The starting design is a 125-residue nanobody modelled against the BTB domain of zebrafish (Danio rerio) Kelch-like protein 24a. All structures and outcomes here come from computation, not from experiment.

Target sequence: TDVIISVQGREFPCHRAVLSACSSYFRAMFCNDHRESREMVVEINGIQADAMDTFLQYVYTGRACITT

Starting design: DVQLVESGGGLVQPGGSLRLSCAASGFTFSDNNMGWFRQAPGKEREFIGAIGSDGNVTYYAVSEKGRFTISRDNSKNTLYLQMNSLRPEDTAVYYCAAQLGDDGPYSSEDYYGYWGQGTLVTVSS

The two are predicted to dock like this:
């Protein structure tokens, strides 16, 4: 993993490339740091941790990406 | 004229806490992503973290995870850095900066066009 997404205190280790491929929100967030090797924590307010968990389960189970 | 003025620095004991403020004027604060950087003596300036223009997304270097919190109050044109569990290696001049534009790399100082003069934080045992 190369990024930690933090929502309501829950941490989700993720890959920037996977998130960017499956979400225009994350694509915009990471568009200028795709070669950045630095690990980071990104805290997101305004969403529920369970919703993020559900989204990540879809993204990482090999299912086709769906616009979020 | 654009101004960023940091305040709240000072001498603090290890394990202590300090809250830095950055008062902004001369631009539309709520349109700009903001960042915090620091520079220890003899070292290059390093990225601490950044916050999106509406305050909903915050970015932190992993090395500072859990100790530092960035927030902003757009009604007061003020950026904040809450620092907890301070250590002697946190001794540095702390800078606030405003990004050019509203999207871009948060950790690269090349994308920040407005900088404060810095506030000194000394953590001494």
């Amino acid at each position: 993993t190369d990024v930690i997404i933090s929502v309501q205190g829950r941490e989700f280790p993720c890959h920037r490339a996977v998130l960017s491929a499956c979400s225009s929100y994350f694509r915009a967030m990471f568009c200028n740091d795709h070669r950045e090797s630095r690990e980071m924590v990104v805290e997101i307010n305004g969403i529920q941790a369970d919703a993020m968990d559900t989204f990540l389960q879809y993204v990482y189970t090999g299912r086709a990406c769906i616009t979020t | 004229d654009v101004q960023l003025v940091e305040s709240g620095g000072g001498l603090v004991q290890p394990g202590g806490s300090l809250r830095l403020s950055c008062a902004a004027s001369g631009f539309t604060f709520s349109d700009n992503n903001m960042g915090w950087f620091r520079q220890a003596p003899g070292k290059e300036r390093e990225f601490i973290g950044a916050i999106g223009s509406d305050g909903n997304v915050t970015y932190y270097a992993v090395s500072e995870k859990g100790r530092f919190t960035i927030s902003r109050d757009n009604s007061k044109n003020t950026l904040y850095l809450q620092m907890n569990s301070l250590r002697p290696e946190d001794t540095a001049v702390y800078y606030c900066a405003a990004q050019l534009g509203d999207d871009g790399p948060y950790s690269s100082e090349d994308y920040y066009g407005y900088w404060g003069q810095g506030t000194l934080v000394t953590v001494s045992s």

Residues are numbered sequentially along each chain, not by an antibody scheme. The binder lays CDR2 and the framework after it alongside a target strand: its Asn56, Thr58, Tyr60 and Val62 make backbone hydrogen bonds with the target's Asn45, Glu43, Val41 and Glu39, respectively. Binder Val57 and Tyr59 rest against Met29 in a target helix, and binder Lys65 forms a salt bridge with target Glu11. Each round makes substitutions in the best design so far, called the template.

## Round 1: positions 58, 59, 104 and 105

The combination p.Thr58Trp/p.Tyr59Asp/p.Gly104Ser/p.Pro105His is predicted to be unfavorable for binding. In the template, Thr58 pairs with the target strand, Tyr59 lies against target Met29 and Val42, and CDR3's Gly104 and Pro105 graze target Asn32. The variant cannot be placed reliably, so its contacts are unknown and no single substitution can be blamed. The template stays.

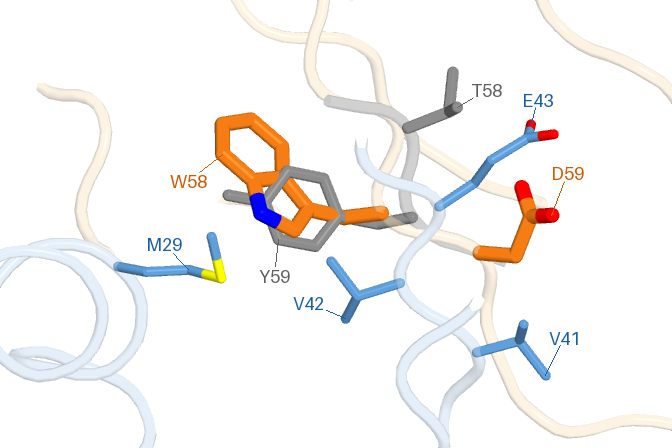
The p.Tyr59Asp and p.Thr58Trp substitutions are laid onto the template's pose, with old side chains gray, new ones orange, and target Met29, Val41, Val42 and Glu43 blue. In every panel, a dashed line is a polar contact in that particular model; the text follows the consensus of the predictions, so the two can differ.

## Round 2: position 107

When p.Ser107Ile is introduced, the complex is predicted to be weaker, and the template is kept. Ser107 in CDR3 brushes Glu36 and Arg38 of the target, while the variant has no dependable placement. A branched hydrocarbon may suit these charged neighbors less well than a small hydroxyl does.

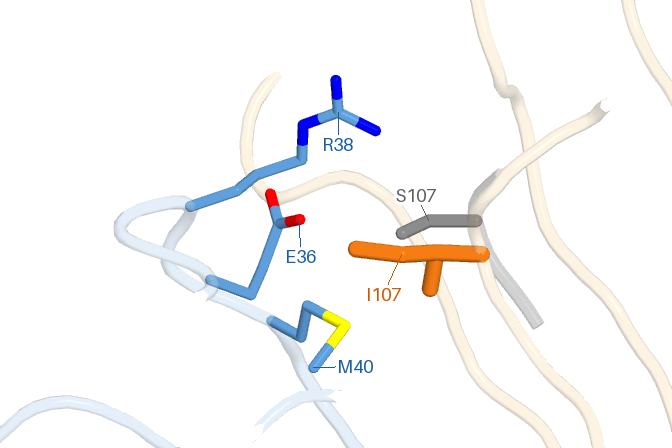
The p.Ser107Ile substitution is overlaid on the template's pose near target Glu36, Arg38 and Met40.

## Round 3: position 59

If p.Tyr59Asp is tested alone, it should come out behind the template, so it is dropped. An aromatic ring in CDR2 that covers target Met29 and Val42 becomes a short carboxylate, and the binding mode becomes uncertain. Burying a charge against hydrophobic side chains is costly, which plausibly explains the loss.

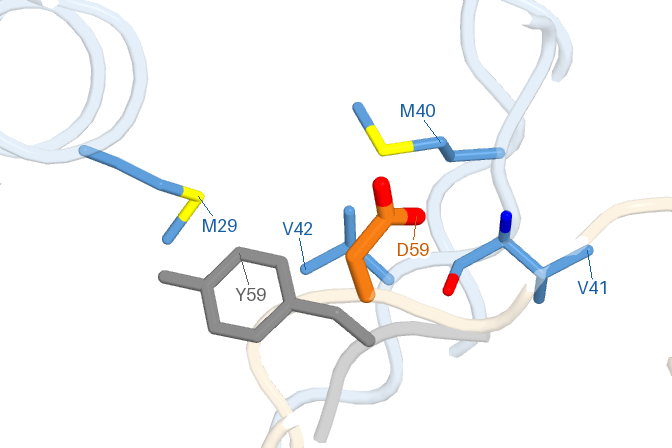
The p.Tyr59Asp substitution is overlaid on the template's pose with target Met29, Met40, Val41 and Val42.

## Round 4: position 107

When p.Ser107Asp is introduced into the template, predicted binding is weakened. Aspartate might seem a partner for target Arg38, but serine also skims target Glu36, which could repel it. No trustworthy pose is available to check this. Since isoleucine also loses, the site may simply prefer a small, uncharged polar residue. Serine stays.

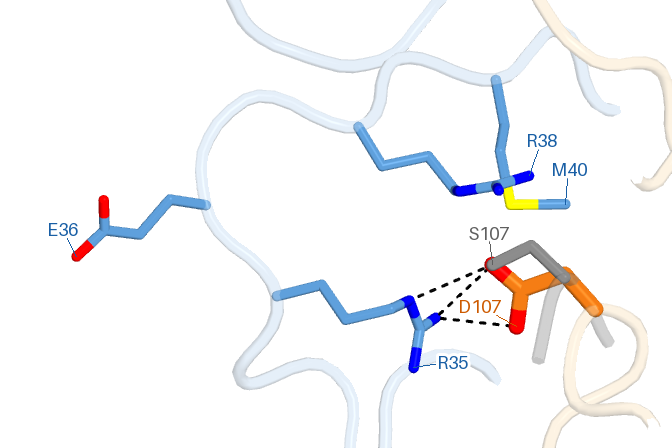
The p.Ser107Asp substitution appears with target Arg35, Glu36, Arg38 and Met40.

## Round 5: positions 55, 56, 105 and 107

If p.Gly55Arg/p.Asn56Arg/p.Pro105Ala/p.Ser107Pro is made, the nanobody is expected to bind worse. Binder Gly55 and Asn56 sit by target Asn45, while Pro105 and Ser107 touch the target only lightly. Removing a glycine and moving a proline could reshape both loops, but the variant's position is unresolved and the causes cannot be separated. None is kept.

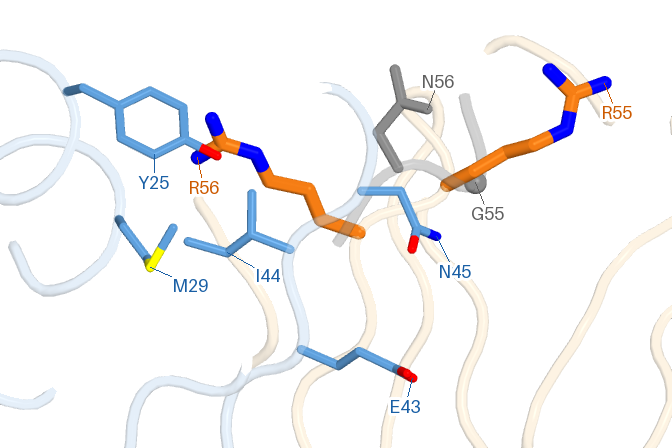
The p.Asn56Arg and p.Gly55Arg substitutions are laid onto the template's pose with target Tyr25, Met29, Glu43, Ile44 and Asn45.

## Round 6: position 52

The computed verdict on p.Gly52Ser is improved binding, and it enters the template. Neither residue at this CDR2 position holds a steady contact with the target. The gains lie elsewhere: binder Glu46 forms a salt bridge with target Arg38, and binder Asn56 and Val57 settle against target Asn45 and Ile44. Serine allows fewer backbone conformations than glycine, so it may act by steadying the loop.

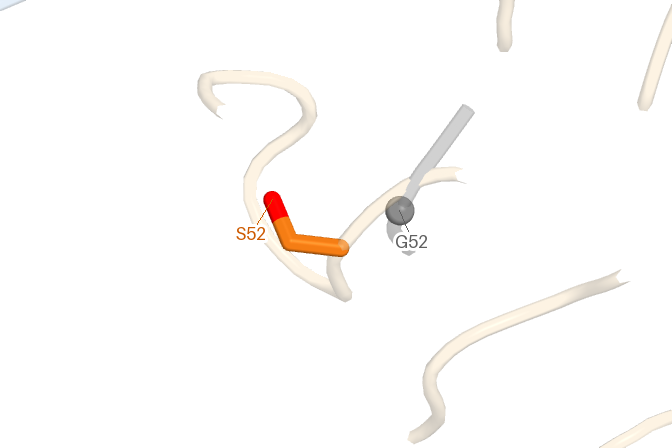
The p.Gly52Ser substitution is shown with no target residue close enough to draw.

## Round 7: position 56

The substitution p.Asn56Phe is predicted to be neutral for binding and is not adopted. This CDR2 position keeps its backbone pairing with target Asn45 and trades packing against that residue for another hydrogen bond involving backbone. The main chain seems to do the work here, leaving the ring little to add.

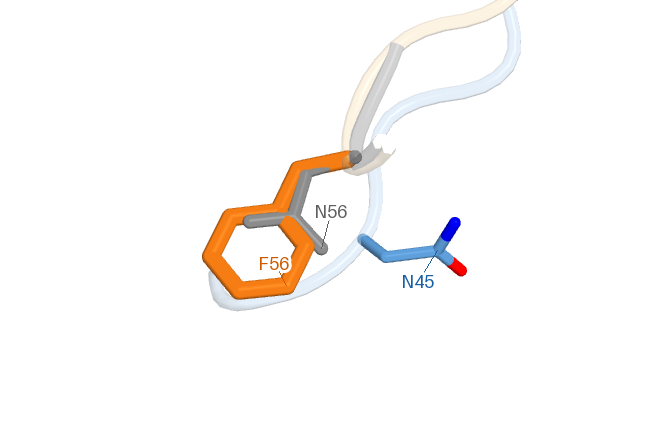
The p.Asn56Phe substitution appears beside target Asn45.

## Round 8: position 108

With p.Ser108Arg, the modelled complex is tighter, making this the new template. Serine in CDR3 only skims target Asp33. Arginine instead comes near target Arg35, a like charge, which does not explain the gain. Binder Tyr59, however, acquires a hydrogen bond to target Asp33, so the benefit may be indirect.

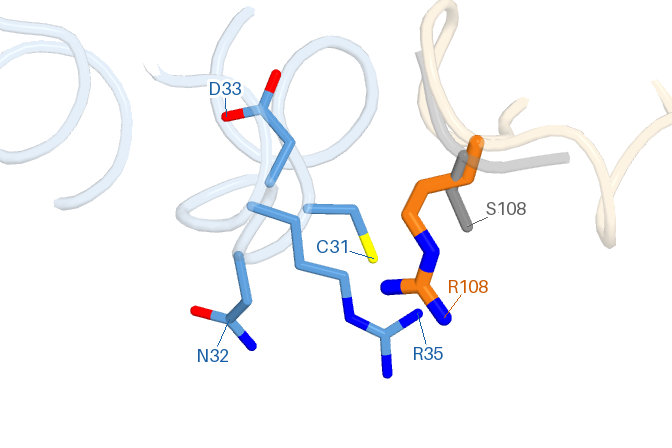
The p.Ser108Arg substitution is drawn with target Cys31, Asn32, Asp33 and Arg35.

## Round 9: position 58

If p.Thr58Ile is tested, it is expected to fall behind the template, so threonine stays. Isoleucine keeps the backbone bond to target Glu43 and adds packing against it. Meanwhile, binder Val57 loses contact with target Ile44, and binder Ala61 with target Arg38 and Met40. The local gain seems to be outweighed by a poorer fit on either side.

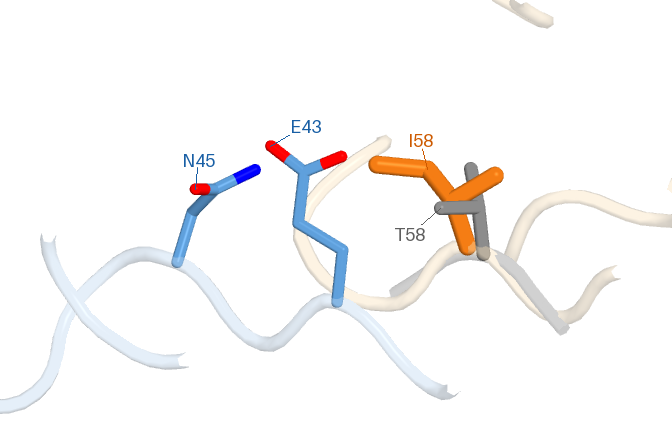
The p.Thr58Ile substitution is shown with target Glu43 and Asn45.

## Round 10: positions 56, 103, 105 and 108

When p.Asn56Asp/p.Asp103Asn/p.Pro105Thr/p.Arg108Ser is introduced into the template, computed binding is greatly weakened. Beforehand, binder Asn56 pairs with target Asn45, Asp103 grazes target Ala28, and Pro105 by now leans on target Cys31. Afterward, no reliable complex emerges. Undoing the helpful Arg108 may contribute, but its share is unknown. The set is discarded.

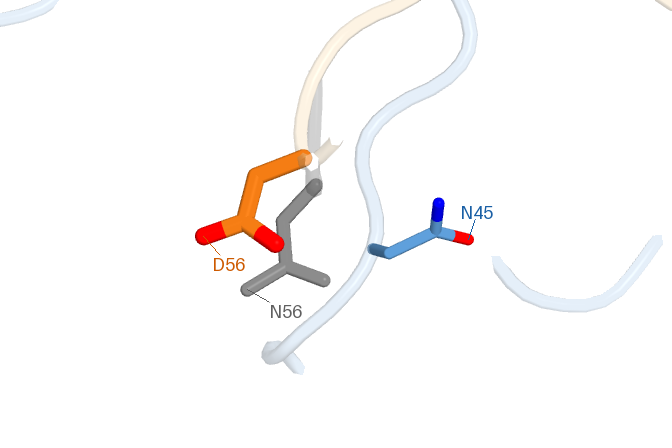
The p.Asn56Asp substitution is drawn beside target Asn45.

## Round 11: positions 56, 101, 103 and 108

If p.Asn56Gly/p.Gly101Arg/p.Asp103Tyr/p.Arg108Ser is made, the nanobody is predicted to bind far worse, and the template stands. A flexible glycine replaces the partner of target Asn45, large side chains arrive at two CDR3 sites with little or no target contact, and Arg108 is again removed. With the pose in doubt, the contacts cannot say which matters.

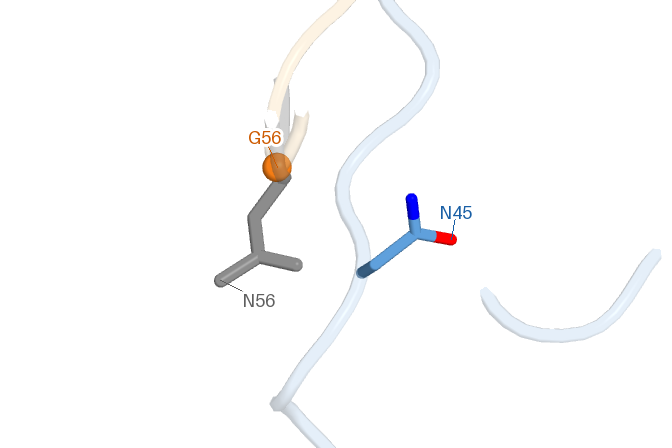
The p.Asn56Gly substitution appears with target Asn45.

## Round 12: position 106

The predicted verdict on p.Tyr106Trp is improved binding, and it is carried forward. Tyrosine in CDR3 lies against target Met29 and shares a backbone hydrogen bond with it. Tryptophan keeps both interactions and also reaches target Tyr25. Its larger ring system probably covers this hydrophobic helical surface more fully.

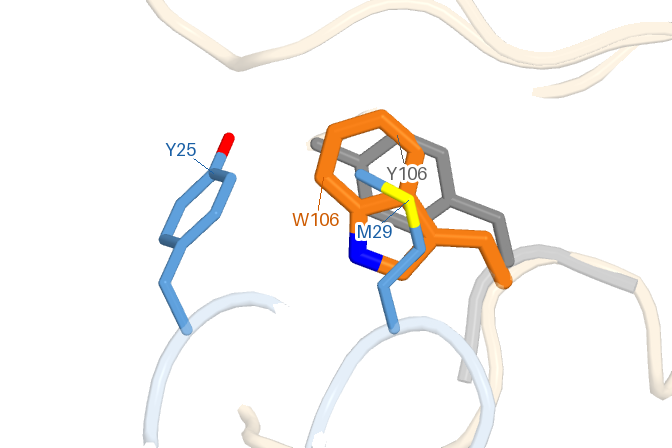
The p.Tyr106Trp substitution is shown with target Tyr25 and Met29.

## Round 13: positions 32, 58, 101 and 105

The combination p.Asn32Tyr/p.Thr58Ile/p.Gly101Ala/p.Pro105Gly is computed to be favorable for binding, and all four join the template. Binder positions 32 (CDR1) and 101 (CDR3) have no lasting target contact before or after, while Ile58 adds packing against target Glu43. Where Pro105 leans on target Cys31, Gly105 makes a backbone hydrogen bond with target Ala28. Binder Arg108 now nestles against target Asn32, and binder Tyr111 meets target Cys31 and hydrogen-bonds to target Asn32.

Glycine has the amide hydrogen and flexibility that proline lacks, which may let CDR3 reseat, but no substitution can be credited alone. Notice that p.Thr58Ile loses by itself in round 9: it may behave differently here or simply be a passenger.

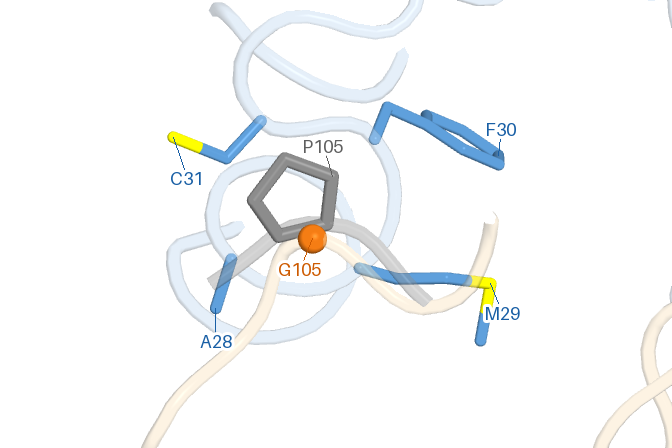
The p.Pro105Gly substitution is drawn with target Ala28, Met29, Phe30 and Cys31.

## Round 14: position 108

When p.Arg108His is introduced, the modelled complex is about as tight as before, so arginine stays. Histidine still rests on target Asn32 but loses the hydrogen bond to its backbone, while removing the like charge near target Arg35. These effects may cancel, and a full positive charge appears unnecessary.

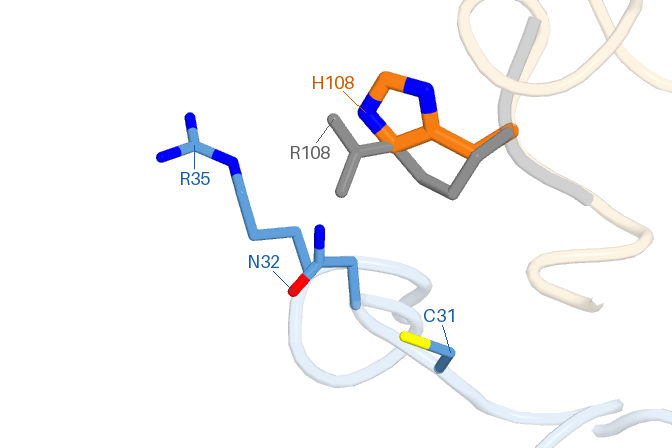
The p.Arg108His substitution appears with target Cys31, Asn32 and Arg35.

## Round 15: position 106

If p.Trp106Tyr is tested, it should come out far behind the template, which keeps tryptophan. The restored tyrosine does not recover its earlier hold on target Met29, misses target Tyr25 and merely brushes target Asp33. Binder Val57 also loses target Tyr25 and Ile44, and binder Tyr59 loses its bond to target Asp33. Tryptophan thus appears to support CDR2's fit as well as its own.

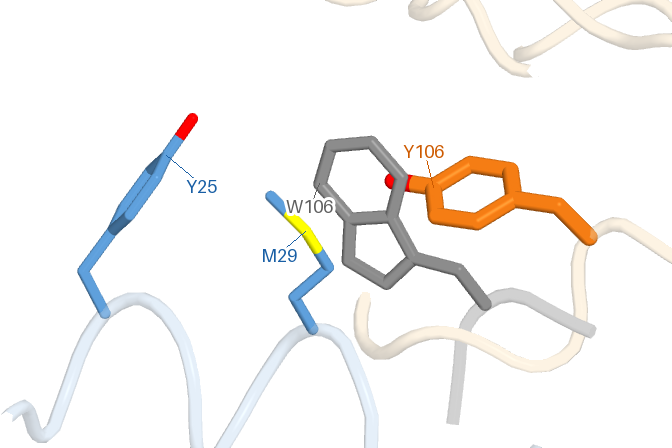
The p.Trp106Tyr substitution is drawn with target Tyr25 and Met29.

## Round 16: position 55

Introducing p.Gly55Asp leaves predicted binding essentially unchanged, and the template is retained. Either residue at this CDR2 position only grazes target Asn45. Binder Tyr60 gains a hydrogen bond and packing with target Glu43 as binder Ile58 loses its packing there, and binder Tyr111 settles onto target Asn32. The contacts shift without evident net benefit.

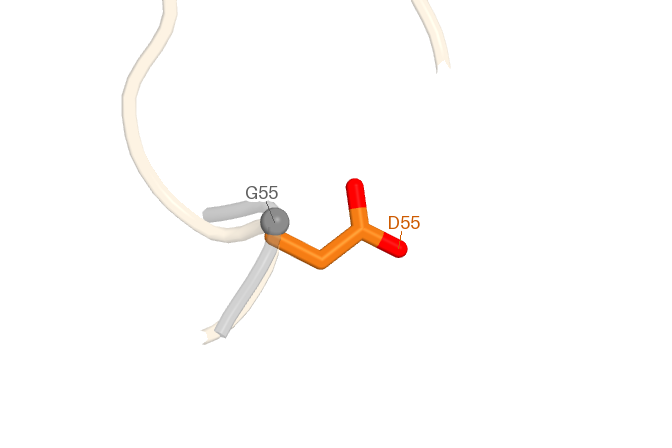
The p.Gly55Asp substitution has no target residue near enough to be drawn.

## Round 17: position 58

If p.Ile58Lys is made, the nanobody is expected to bind about equally well, so isoleucine remains. Lysine preserves both the backbone bond and the packing with target Glu43, and binder Tyr60 gains a hydrogen bond to that residue. No salt bridge appears: opposite charges side by side do not guarantee a gain.

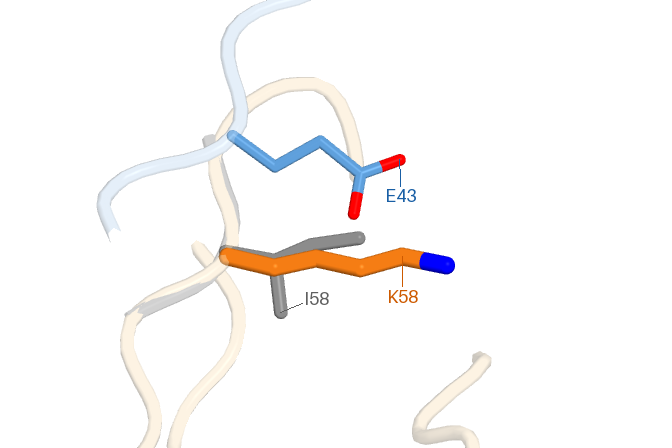
The p.Ile58Lys substitution is shown beside target Glu43.

## Round 18: positions 57, 105, 106 and 108

The computed verdict on p.Val57Tyr/p.Gly105Asn/p.Trp106Ala/p.Arg108Glu is sharply reduced binding, and the set is dropped. In the template, Val57 touches target Tyr25 and Ile44, while Gly105, Trp106 and Arg108 engage target Ala28, Met29 and Asn32. The variant has no credible placement. Losing the tryptophan ring is a likely contributor given round 15, though it is not isolated here.

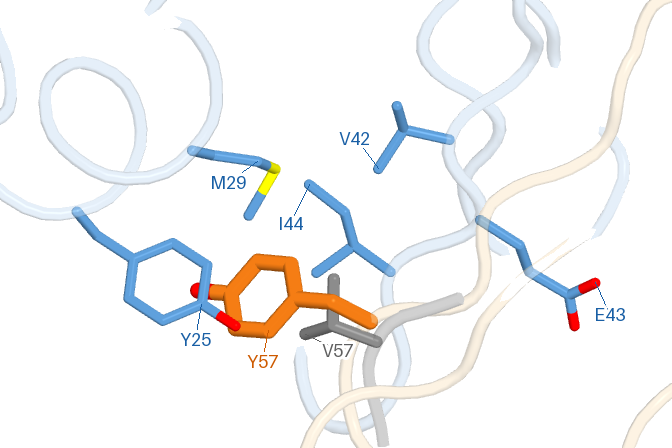
The p.Val57Tyr substitution appears with target Tyr25, Met29, Val42, Glu43 and Ile44.

## The resulting design

The best design carries p.Asn32Tyr/p.Gly52Ser/p.Thr58Ile/p.Gly101Ala/p.Pro105Gly/p.Tyr106Trp/p.Ser108Arg. It is predicted to bind far better than the start, with moderate confidence in its modelled interface.

Final sequence: DVQLVESGGGLVQPGGSLRLSCAASGFTFSDYNMGWFRQAPGKEREFIGAISSDGNVIYYAVSEKGRFTISRDNSKNTLYLQMNSLRPEDTAVYYCAAQLADDGGWSREDYYGYWGQGTLVTVSS

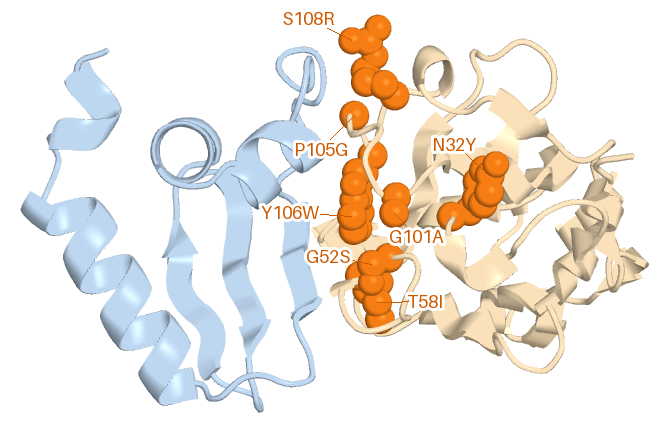
The whole final complex shows the target in pale blue and the binder in pale orange, with side chains that differ from the start as orange spheres.

The predictions favor a binder whose backbone at positions 56, 58, 60 and 62 pairs along the target's Glu39 to Asn45 stretch, with binder Glu46 and Lys65 forming salt bridges to target Arg38 and Glu11. They favor hydrophobic cover around target Tyr25 and Met29, supplied by tryptophan at 106 and tyrosine at 59, alongside valine at 57. Serine is preferred to glycine at 52, a small polar side chain suits 107, and arginine or histidine serves at 108. Glycine at 105 adds a backbone bond, though it is supported only as part of a combination.

Single substitutions at binder positions 55, 56 and 58 bring no predicted gain. The changes to avoid are a smaller side chain at 106, aspartate at 59, isoleucine or aspartate at 107, and a return to serine at 108.